# Fitting a minibinder to a response regulator

The surface this binder covers, on a response regulator from an Actinomycetes bacterium, is a mostly helical patch where hydrophobic side chains sit among polar and acidic ones.

Target sequence: MLYNSDEQKIVALVRDLLDASQLQVVFPKIEIINNAPDSALADFVIVNLEEFSDLIGEVRRLVPHAFILGYGPHGETEEAKKAAQAGADRVLPRSRFFRDPLSALARTT

Starting binder, 85 residues: MTVAERIVALDLTLQPLSKIAVDAIANGNPTIAPQAFDGMERALDLVYDVREENPGFYAEAQALYDKQKAIIDKRRKELKAFLGL

Structure prediction before any mutation:
């Protein structure tokens, strides 16, 4: 499933100002949040793992059907494993994610 | 994203950061102003990387680099003036 801005909602747990700005350019309707979503209906949740990895489990519980993507400074196996165990569907290094964020949200296979 | 699309995206990325810096200066918020300048400097680093990685786009990336550096330098002068330095 590919992201479609007319039909799908993206929420991002990101505090870093450059990261947030890059996301807003690529996804003009993205909602940037700094706390666990209270009542957000989201099809995609992007998580800066350096800032909000501890919220992934809560996000999965609150939005059980969302595609959760975590990104971090490295593709470190331990960080990626912890994020996946908490409920992330995909984990990418920051540089790889920001090179093509649209491709990163493809939920297929 | 193509290299051309990446250059356009990086150009657009600086605008919100510059606005945050201007607003932080106006409000005297020492915490958010440094974060906004850090973001702008890192955005400039991304432009430098695009230039170095893509020789066929050197002129376009260099032009963006010069433009963004001028914006950053201007905002730093405005901050200094606001603080009476």
């Amino acid at each position: 499933m590919l992201y479609n801005s007319d039909e799908q909602k993206i929420v991002a747990l990101v505090r870093d100002l450059l990261d947030a700005s890059q996301l807003q350019v690529v996804f003009p309707k993205i909602e940037i949040i700094n706390n666990a979503p209270d009542s957000a209906l989201a099809d995609f949740v992007i998580v800066n793992l350096e800032e909000f990895s501890d919220l992934i489990g809560e996000v999965r519980r609150l939005v059980p059907h969302a595609f959760i993507l975590g990104y971090g400074p490295h593709g470190e196996t331990e960080e990626a494993k912890k994020a996946a165990q908490a409920g992330a569907d995909r984990v990418l290094p920051r540089s790889r994610f920001f090179r093509d964020p649209l491709s990163a949200l493809a939920r297929t296979t | 994203m193509t290299v051309a699309e990446r250059i356009v995206a990086l150009d657009l990325t600086l605008q919100p950061l510059s606005k945050i810096a201007v607003d932080a200066i106006a409000n005297g918020n020492p915490t958010i102003a440094p974060q906004a300048f850090d973001g702008m400097e890192r955005a400039l680093d991304l432009v430098y990387d695009v230039r170095e990685e893509n020789p066929g786009f050197y002129a376009e990336a260099q032009a963006l680099y010069d433009k963004q550096k001028a914006i950053i330098d201007k905002r730093r002068k405005e901050l200094k003036a606001f603080l009476g330095l």

The structures here are computed, and every binding effect is a prediction drawn from them, with nothing measured.

At the start, the binder's first helix lies against target L17, L18, S21, Q22 and V25. Its second helix reaches target D16 and L18, and its N-terminus meets target D100.

## Trial 1

True or false: swapping L to F at position 46 and E to D at position 53 strengthens binding?

Result: False; predicted binding gets much weaker.

On the second helix, binder L46 grazes target L18 and Q22, and binder E53 grazes target R99. After the swaps, the binder has no reliable placement. The bulkier ring may crowd the interface, though the shorter acid could also matter.

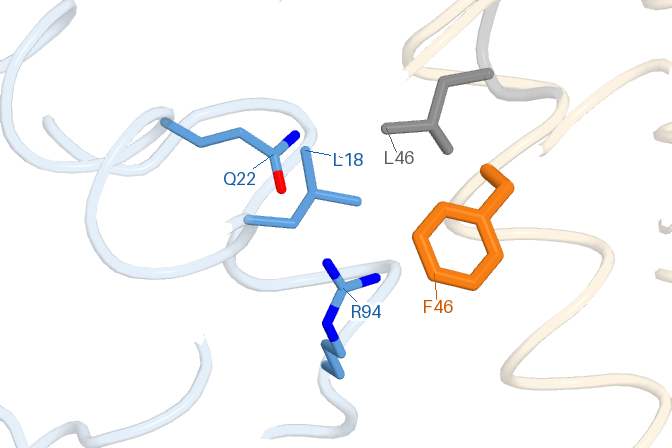
L to F at position 46 beside target L18, Q22 and R94, with the old side chain gray, the new one orange and target residues blue. These views use one predicted model apiece and draw its polar contacts as dashes; the description keeps to bonds found in a majority of the models.

## Trial 2

What is the binding outcome of M to R at position 1 and T to H at position 13?

Result: A large predicted reduction.

Binder M1 makes a backbone hydrogen bond to target D100. Binder T13 makes one to target S21 and nestles against S21 and Q22. The variant cannot be docked convincingly, perhaps because histidine overfills threonine's space.

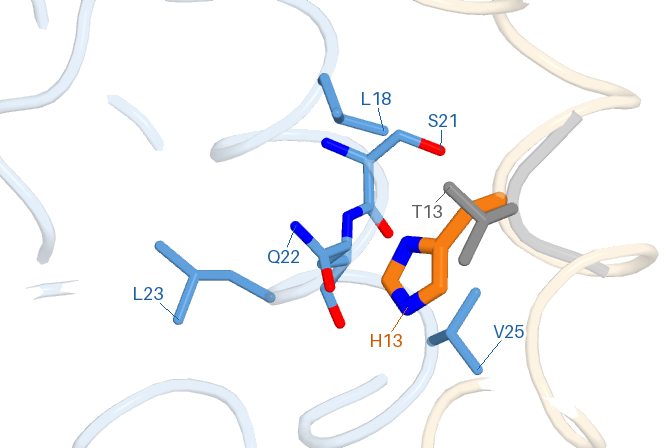
T to H at position 13, overlaid on the earlier pose, with target L18, S21, Q22, L23 and V25.

## Trial 3

Should the binder keep, gain or lose binding with A to K at position 26, P to K at position 34 and Q to W at position 68?

Result: It is predicted to gain binding, and all three swaps carry forward.

These positions, one on each helix, make no lasting target contact before or after. Elsewhere, binder R42 gains a salt bridge to target D19. Replacing proline may steady the second helix, but no swap can be credited alone.

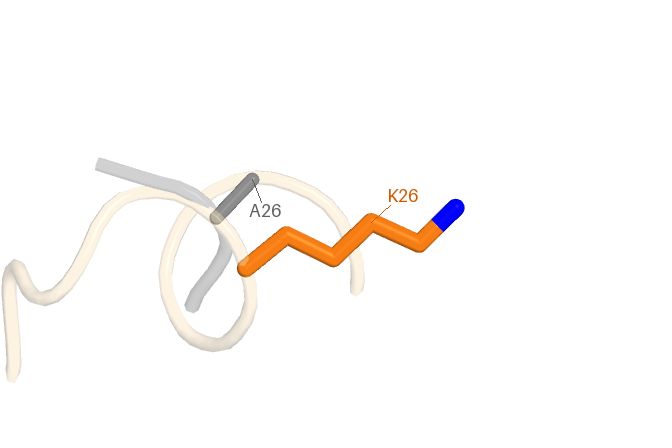
A to K at position 26, with no target residue close enough to draw.

## Trial 4

Is the variant with L to F at position 14 and A to G at position 43 predicted to bind more strongly?

Result: No, it appears comparable, and neither swap is kept.

Binder position 14 has no stable target contact with either side chain, while position 43 only skims target L18 as alanine or glycine.

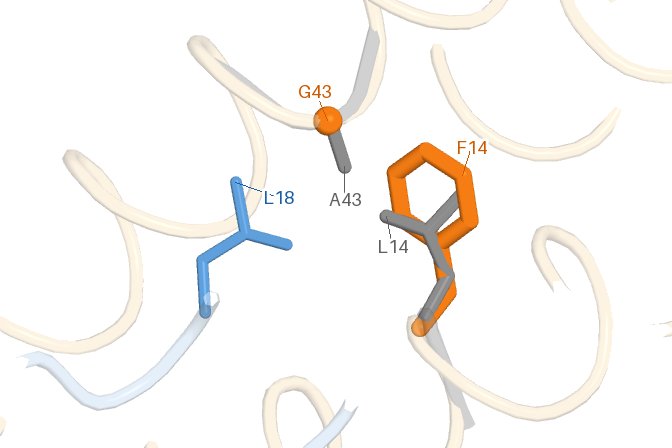
A to G at position 43 and L to F at position 14, with target L18.

## Trial 5

Does R to S at position 42 hurt or help binding?

Result: It hurts predicted binding badly.

In the best design so far, binder R42 forms salt bridges with target D16 and D19 and rests on target L18, despite the like charge of target R94 nearby. Serine has neither the reach nor the charge, which probably explains why no dependable complex emerges.

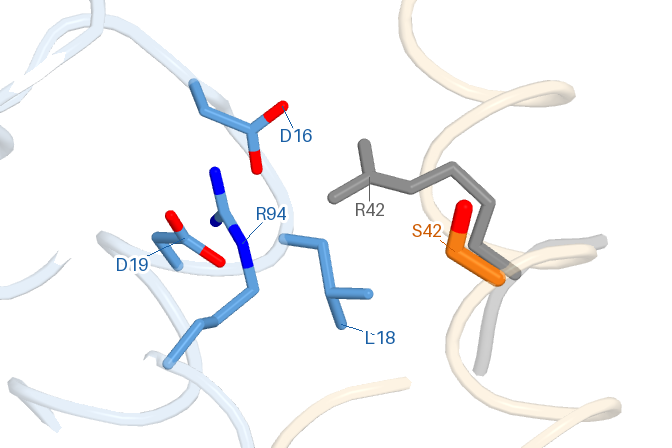
R to S at position 42, overlaid on the earlier pose, with target D16, L18, D19 and R94.

## Trial 6

What would you expect from R to H at position 42 and A to I at position 43?

Result: Expect much weaker binding.

The binder's placement becomes uncertain. Histidine is shorter than arginine and mostly neutral, so it is unlikely to bridge target D16 and D19. Isoleucine may also crowd target L18, which alanine only brushes.

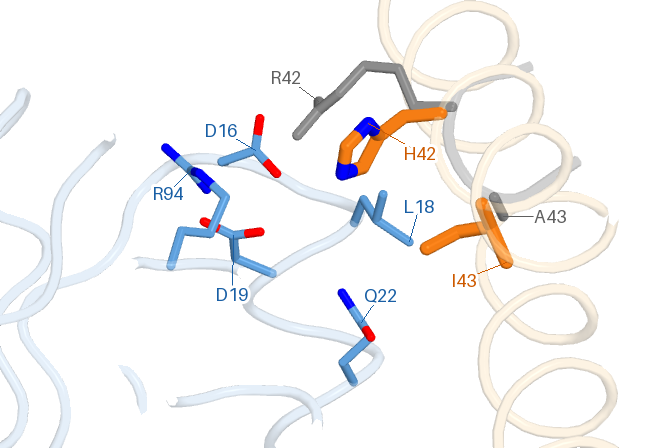
R to H at position 42 and A to I at position 43, overlaid on the earlier pose, with target D16, L18, D19, Q22 and R94.

## Trial 7

True or false: binding improves with L to F at position 17, Q to N at position 35 and A to S at position 36?

Result: False; modelled binding falls sharply.

Binder L17 sits against target L17 and L18, and binder Q35 and A36 lightly touch target L17. The variant finds no convincing fit. A rigid ring may disrupt this leucine cluster, although the other swaps could contribute.

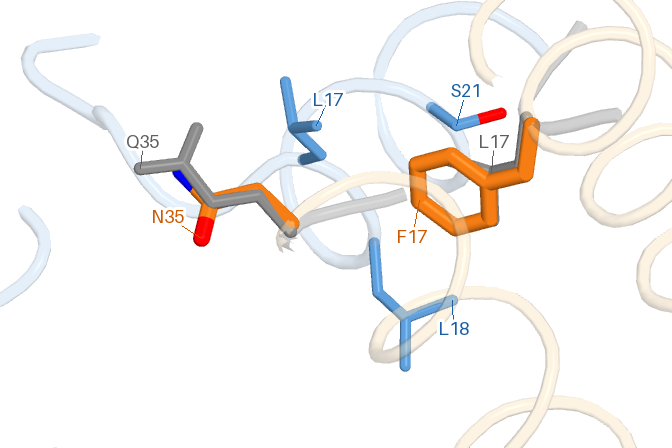
L to F at position 17 and Q to N at position 35, overlaid on the earlier pose, with target L17, L18 and S21.

## Trial 8

What happens to binding with R to N at position 42?

Result: A steep predicted drop.

Asparagine can form hydrogen bonds, but it cannot replace arginine's salt bridges to target D16 and D19, and it offers target L18 little nonpolar surface. No trustworthy arrangement appears, suggesting that polarity alone is insufficient.

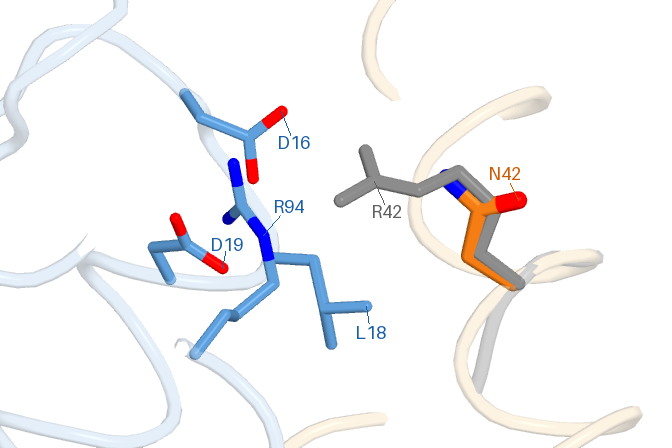
R to N at position 42, overlaid on the earlier pose, with target D16, L18, D19 and R94.

## Trial 9

Would M to K at position 1 with T to Y at position 13 keep, gain or lose binding?

Result: The prediction is a heavy loss.

The original residues hydrogen-bond through their backbones to target D100 and S21, respectively; the variant has no clear docking position. Tyrosine may be too large beside target S21 and Q22, but as in trial 2, position 1 also gains a positive side chain.

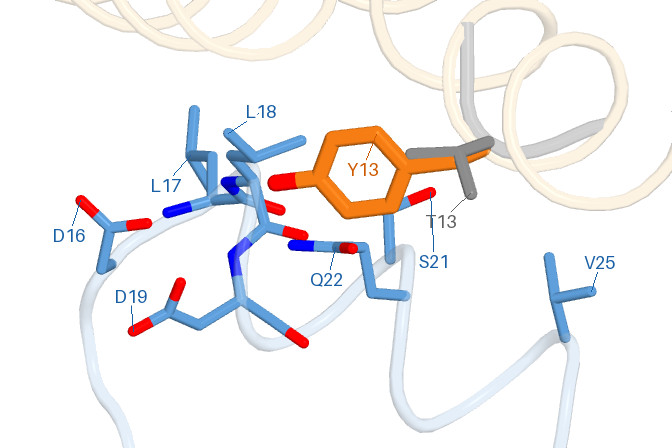
T to Y at position 13, overlaid on the earlier pose, with target D16, L17, L18, D19, S21, Q22 and V25.

## Trial 10

Is Q to K at position 35 predicted to strengthen binding?

Result: No, it looks about the same, so glutamine stays.

Both side chains just brush target L17. Each is long and flexible, so its polar tip can plausibly point into water.

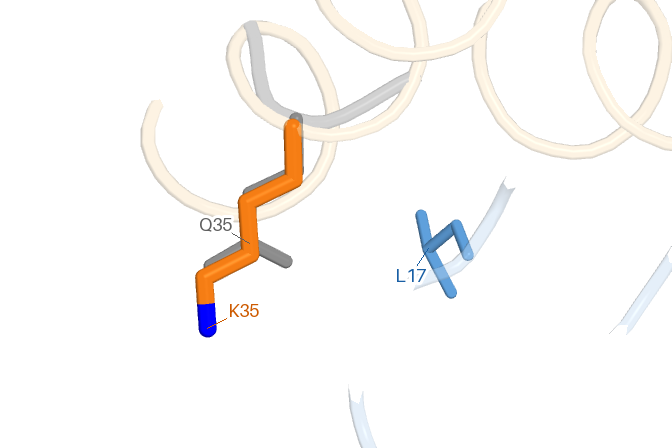
Q to K at position 35, with target L17.

## Trial 11

Does combining T to S at position 13, Q to F at position 35 and L to T at position 46 hurt or help?

Result: It hurts computed binding severely.

The complex is no longer well defined. Serine removes a methyl group beside target S21 and Q22, phenylalanine adds bulk near target L17, and threonine shortens the reach toward target L18. Any of these could be responsible.

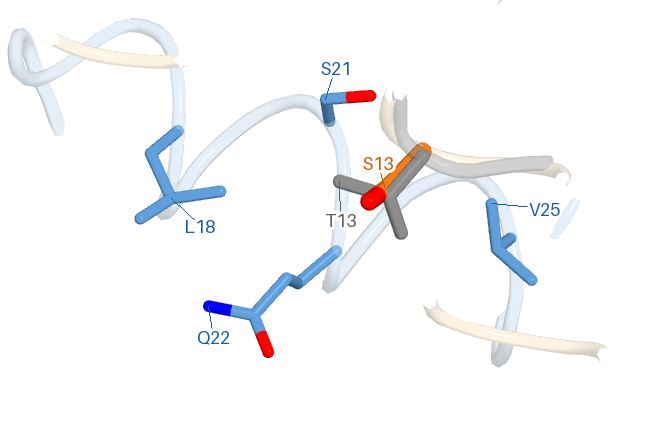
T to S at position 13, overlaid on the earlier pose, with target L18, S21, Q22 and V25.

## Trial 12

What would you expect from A to L at position 9, Q to W at position 35 and L to A at position 46?

Result: Expect far weaker binding.

Binder A9, Q35 and L46 make only glancing contact with target V25, L17 and the L18/Q22 pair, respectively, yet the variant cannot be placed reliably. Such light contacts do not explain a loss this large.

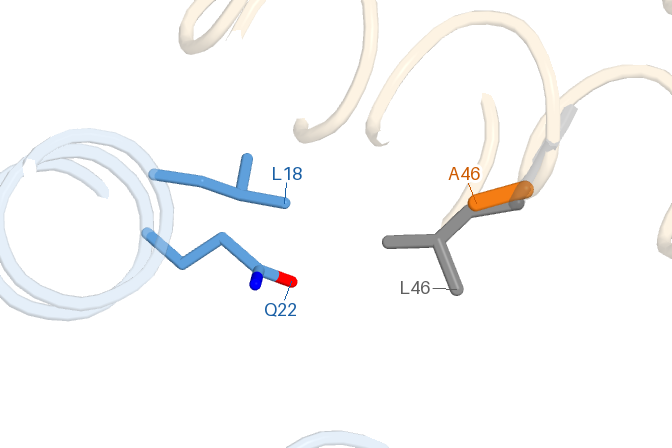
L to A at position 46, overlaid on the earlier pose, with target L18 and Q22.

## Trial 13

True or false: R to M at position 6, A to V at position 36 and A to P at position 43 strengthen binding?

Result: False; predicted binding is far weaker.

Binder R6 hydrogen-bonds to target Q22 and the backbone of target F98, while the two alanines skim target L17 and L18. No credible fit remains. Methionine cannot donate those bonds and proline may distort the second helix, so several causes are plausible.

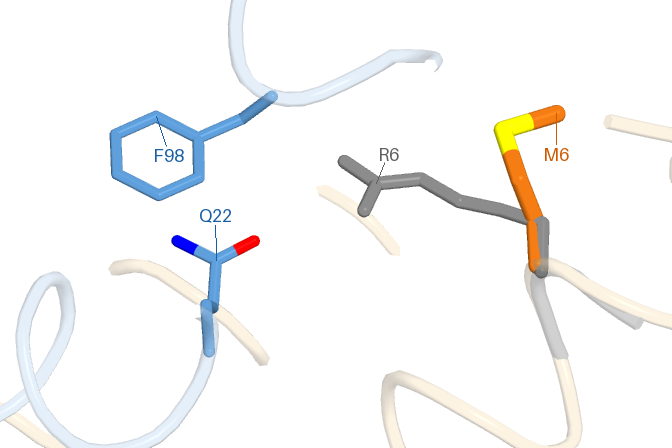
R to M at position 6, overlaid on the earlier pose, with target Q22 and F98.

## Trial 14

What is the binding outcome of P to A at position 30 and A to G at position 43?

Result: A predicted improvement, and both swaps are kept.

Binder position 30 has no lasting target contact either way, and position 43 still grazes target L18. Binder R42 even loses its salt bridge to target D19, so the contacts do not explain the gain. The glycine also appears in the neutral trial 4, but neither trial isolates it.

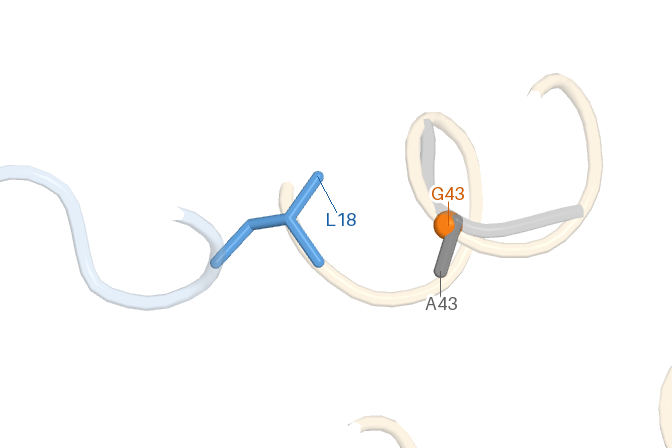
A to G at position 43, with target L18.

## Trial 15

Is G to H at position 43 expected to keep, gain or lose binding?

Result: It is expected to lose a great deal.

Glycine lies just within reach of target L18, and with histidine the binder has no settled position. Since alanine and glycine are both tolerated, the gap probably admits only small residues.

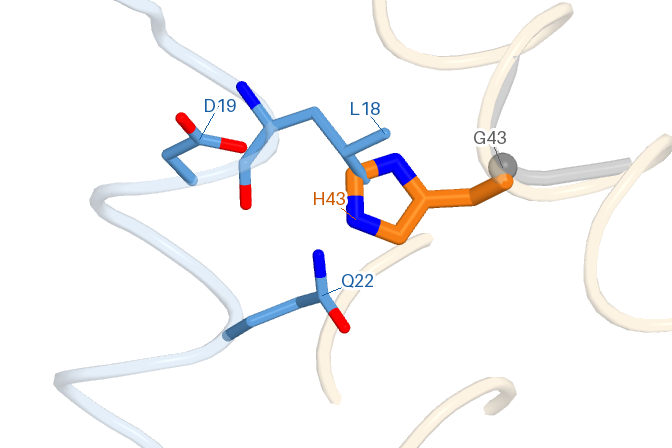
G to H at position 43, overlaid on the earlier pose, with target L18, D19 and Q22.

## Trial 16

Is the variant with P to I at position 16 predicted to bind more strongly?

Result: Yes, it appears stronger and becomes the best design so far.

Proline hardly reaches target S21, whereas isoleucine presses against it. Binder M1, L17 and Q35 gain packing against target D100, S21 and L17, respectively, although binder T13 loses its backbone hydrogen bond to target S21. Isoleucine may both fill space and make the first helix more regular.

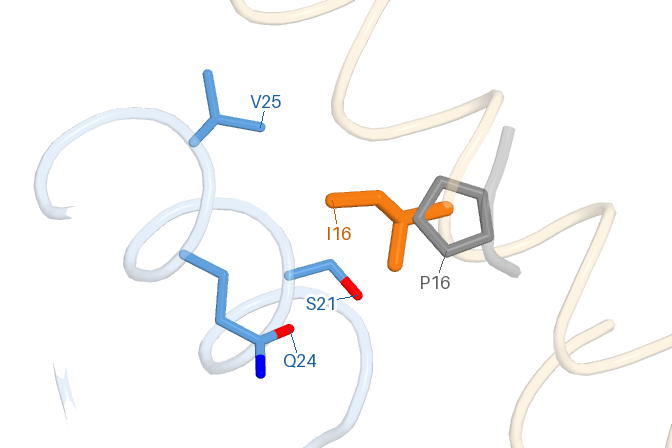
P to I at position 16, with target S21, Q24 and V25.

## Trial 17

Do T to V at position 13, I to V at position 16 and E to M at position 53 hurt or help?

Result: They hurt predicted binding and are dropped.

Binder V13 still meets target S21 and Q22 and adds target V25. However, binder V16 scarcely reaches target S21, and binder M53 loses glutamate's faint contact with target R99. Those losses may outweigh the added packing.

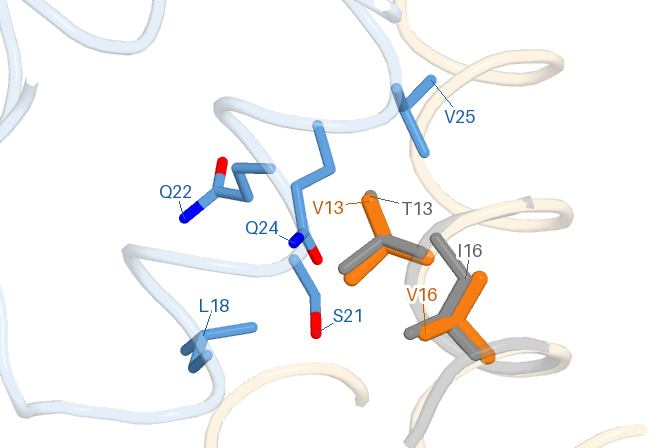
T to V at position 13 and I to V at position 16, with target L18, S21, Q22, Q24 and V25.

## What this target wants

The overall best design comes from trial 16 and is predicted to bind far better than the start, with a confidently modelled interface. It carries K26, K34 and W68 from trial 3, A30 and G43 from trial 14, and I16.

Final sequence: MTVAERIVALDLTLQILSKIAVDAIKNGNATIAKQAFDGMERGLDLVYDVREENPGFYAEAQALYDKWKAIIDKRRKELKAFLGL

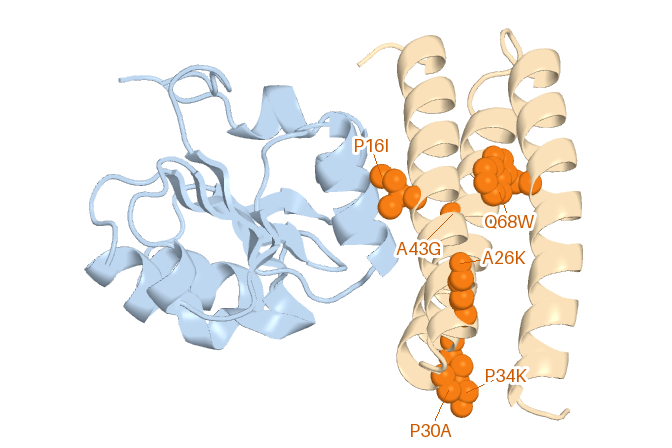
The final complex, with the target pale blue, the binder pale orange and side chains that differ from the start as orange spheres.

The predictions favor arginine at binder position 42, pairing with target D16 while lying against target L18, and isoleucine at position 16, against target S21. They also favor a very small residue at position 43. Single swaps support all three preferences.

Other preferences rest on combined swaps or contacts alone. Binder L17, Q35 and L46 cover target L17 and L18 between them, with lysine tolerated at position 35, and binder L12 covers target V25. Compact binder T13 fits against target S21 and Q22, while binder R6 and the M1 backbone hydrogen-bond to target Q22 and D100, respectively.

Every improvement removes a helical proline, which hints that the binder's own structure matters even away from the interface. The predictions argue against short, neutral residues at position 42 and bulk at position 43 and, less certainly, against aromatic rings at positions 13, 17 and 35 or replacing the leucine at position 46.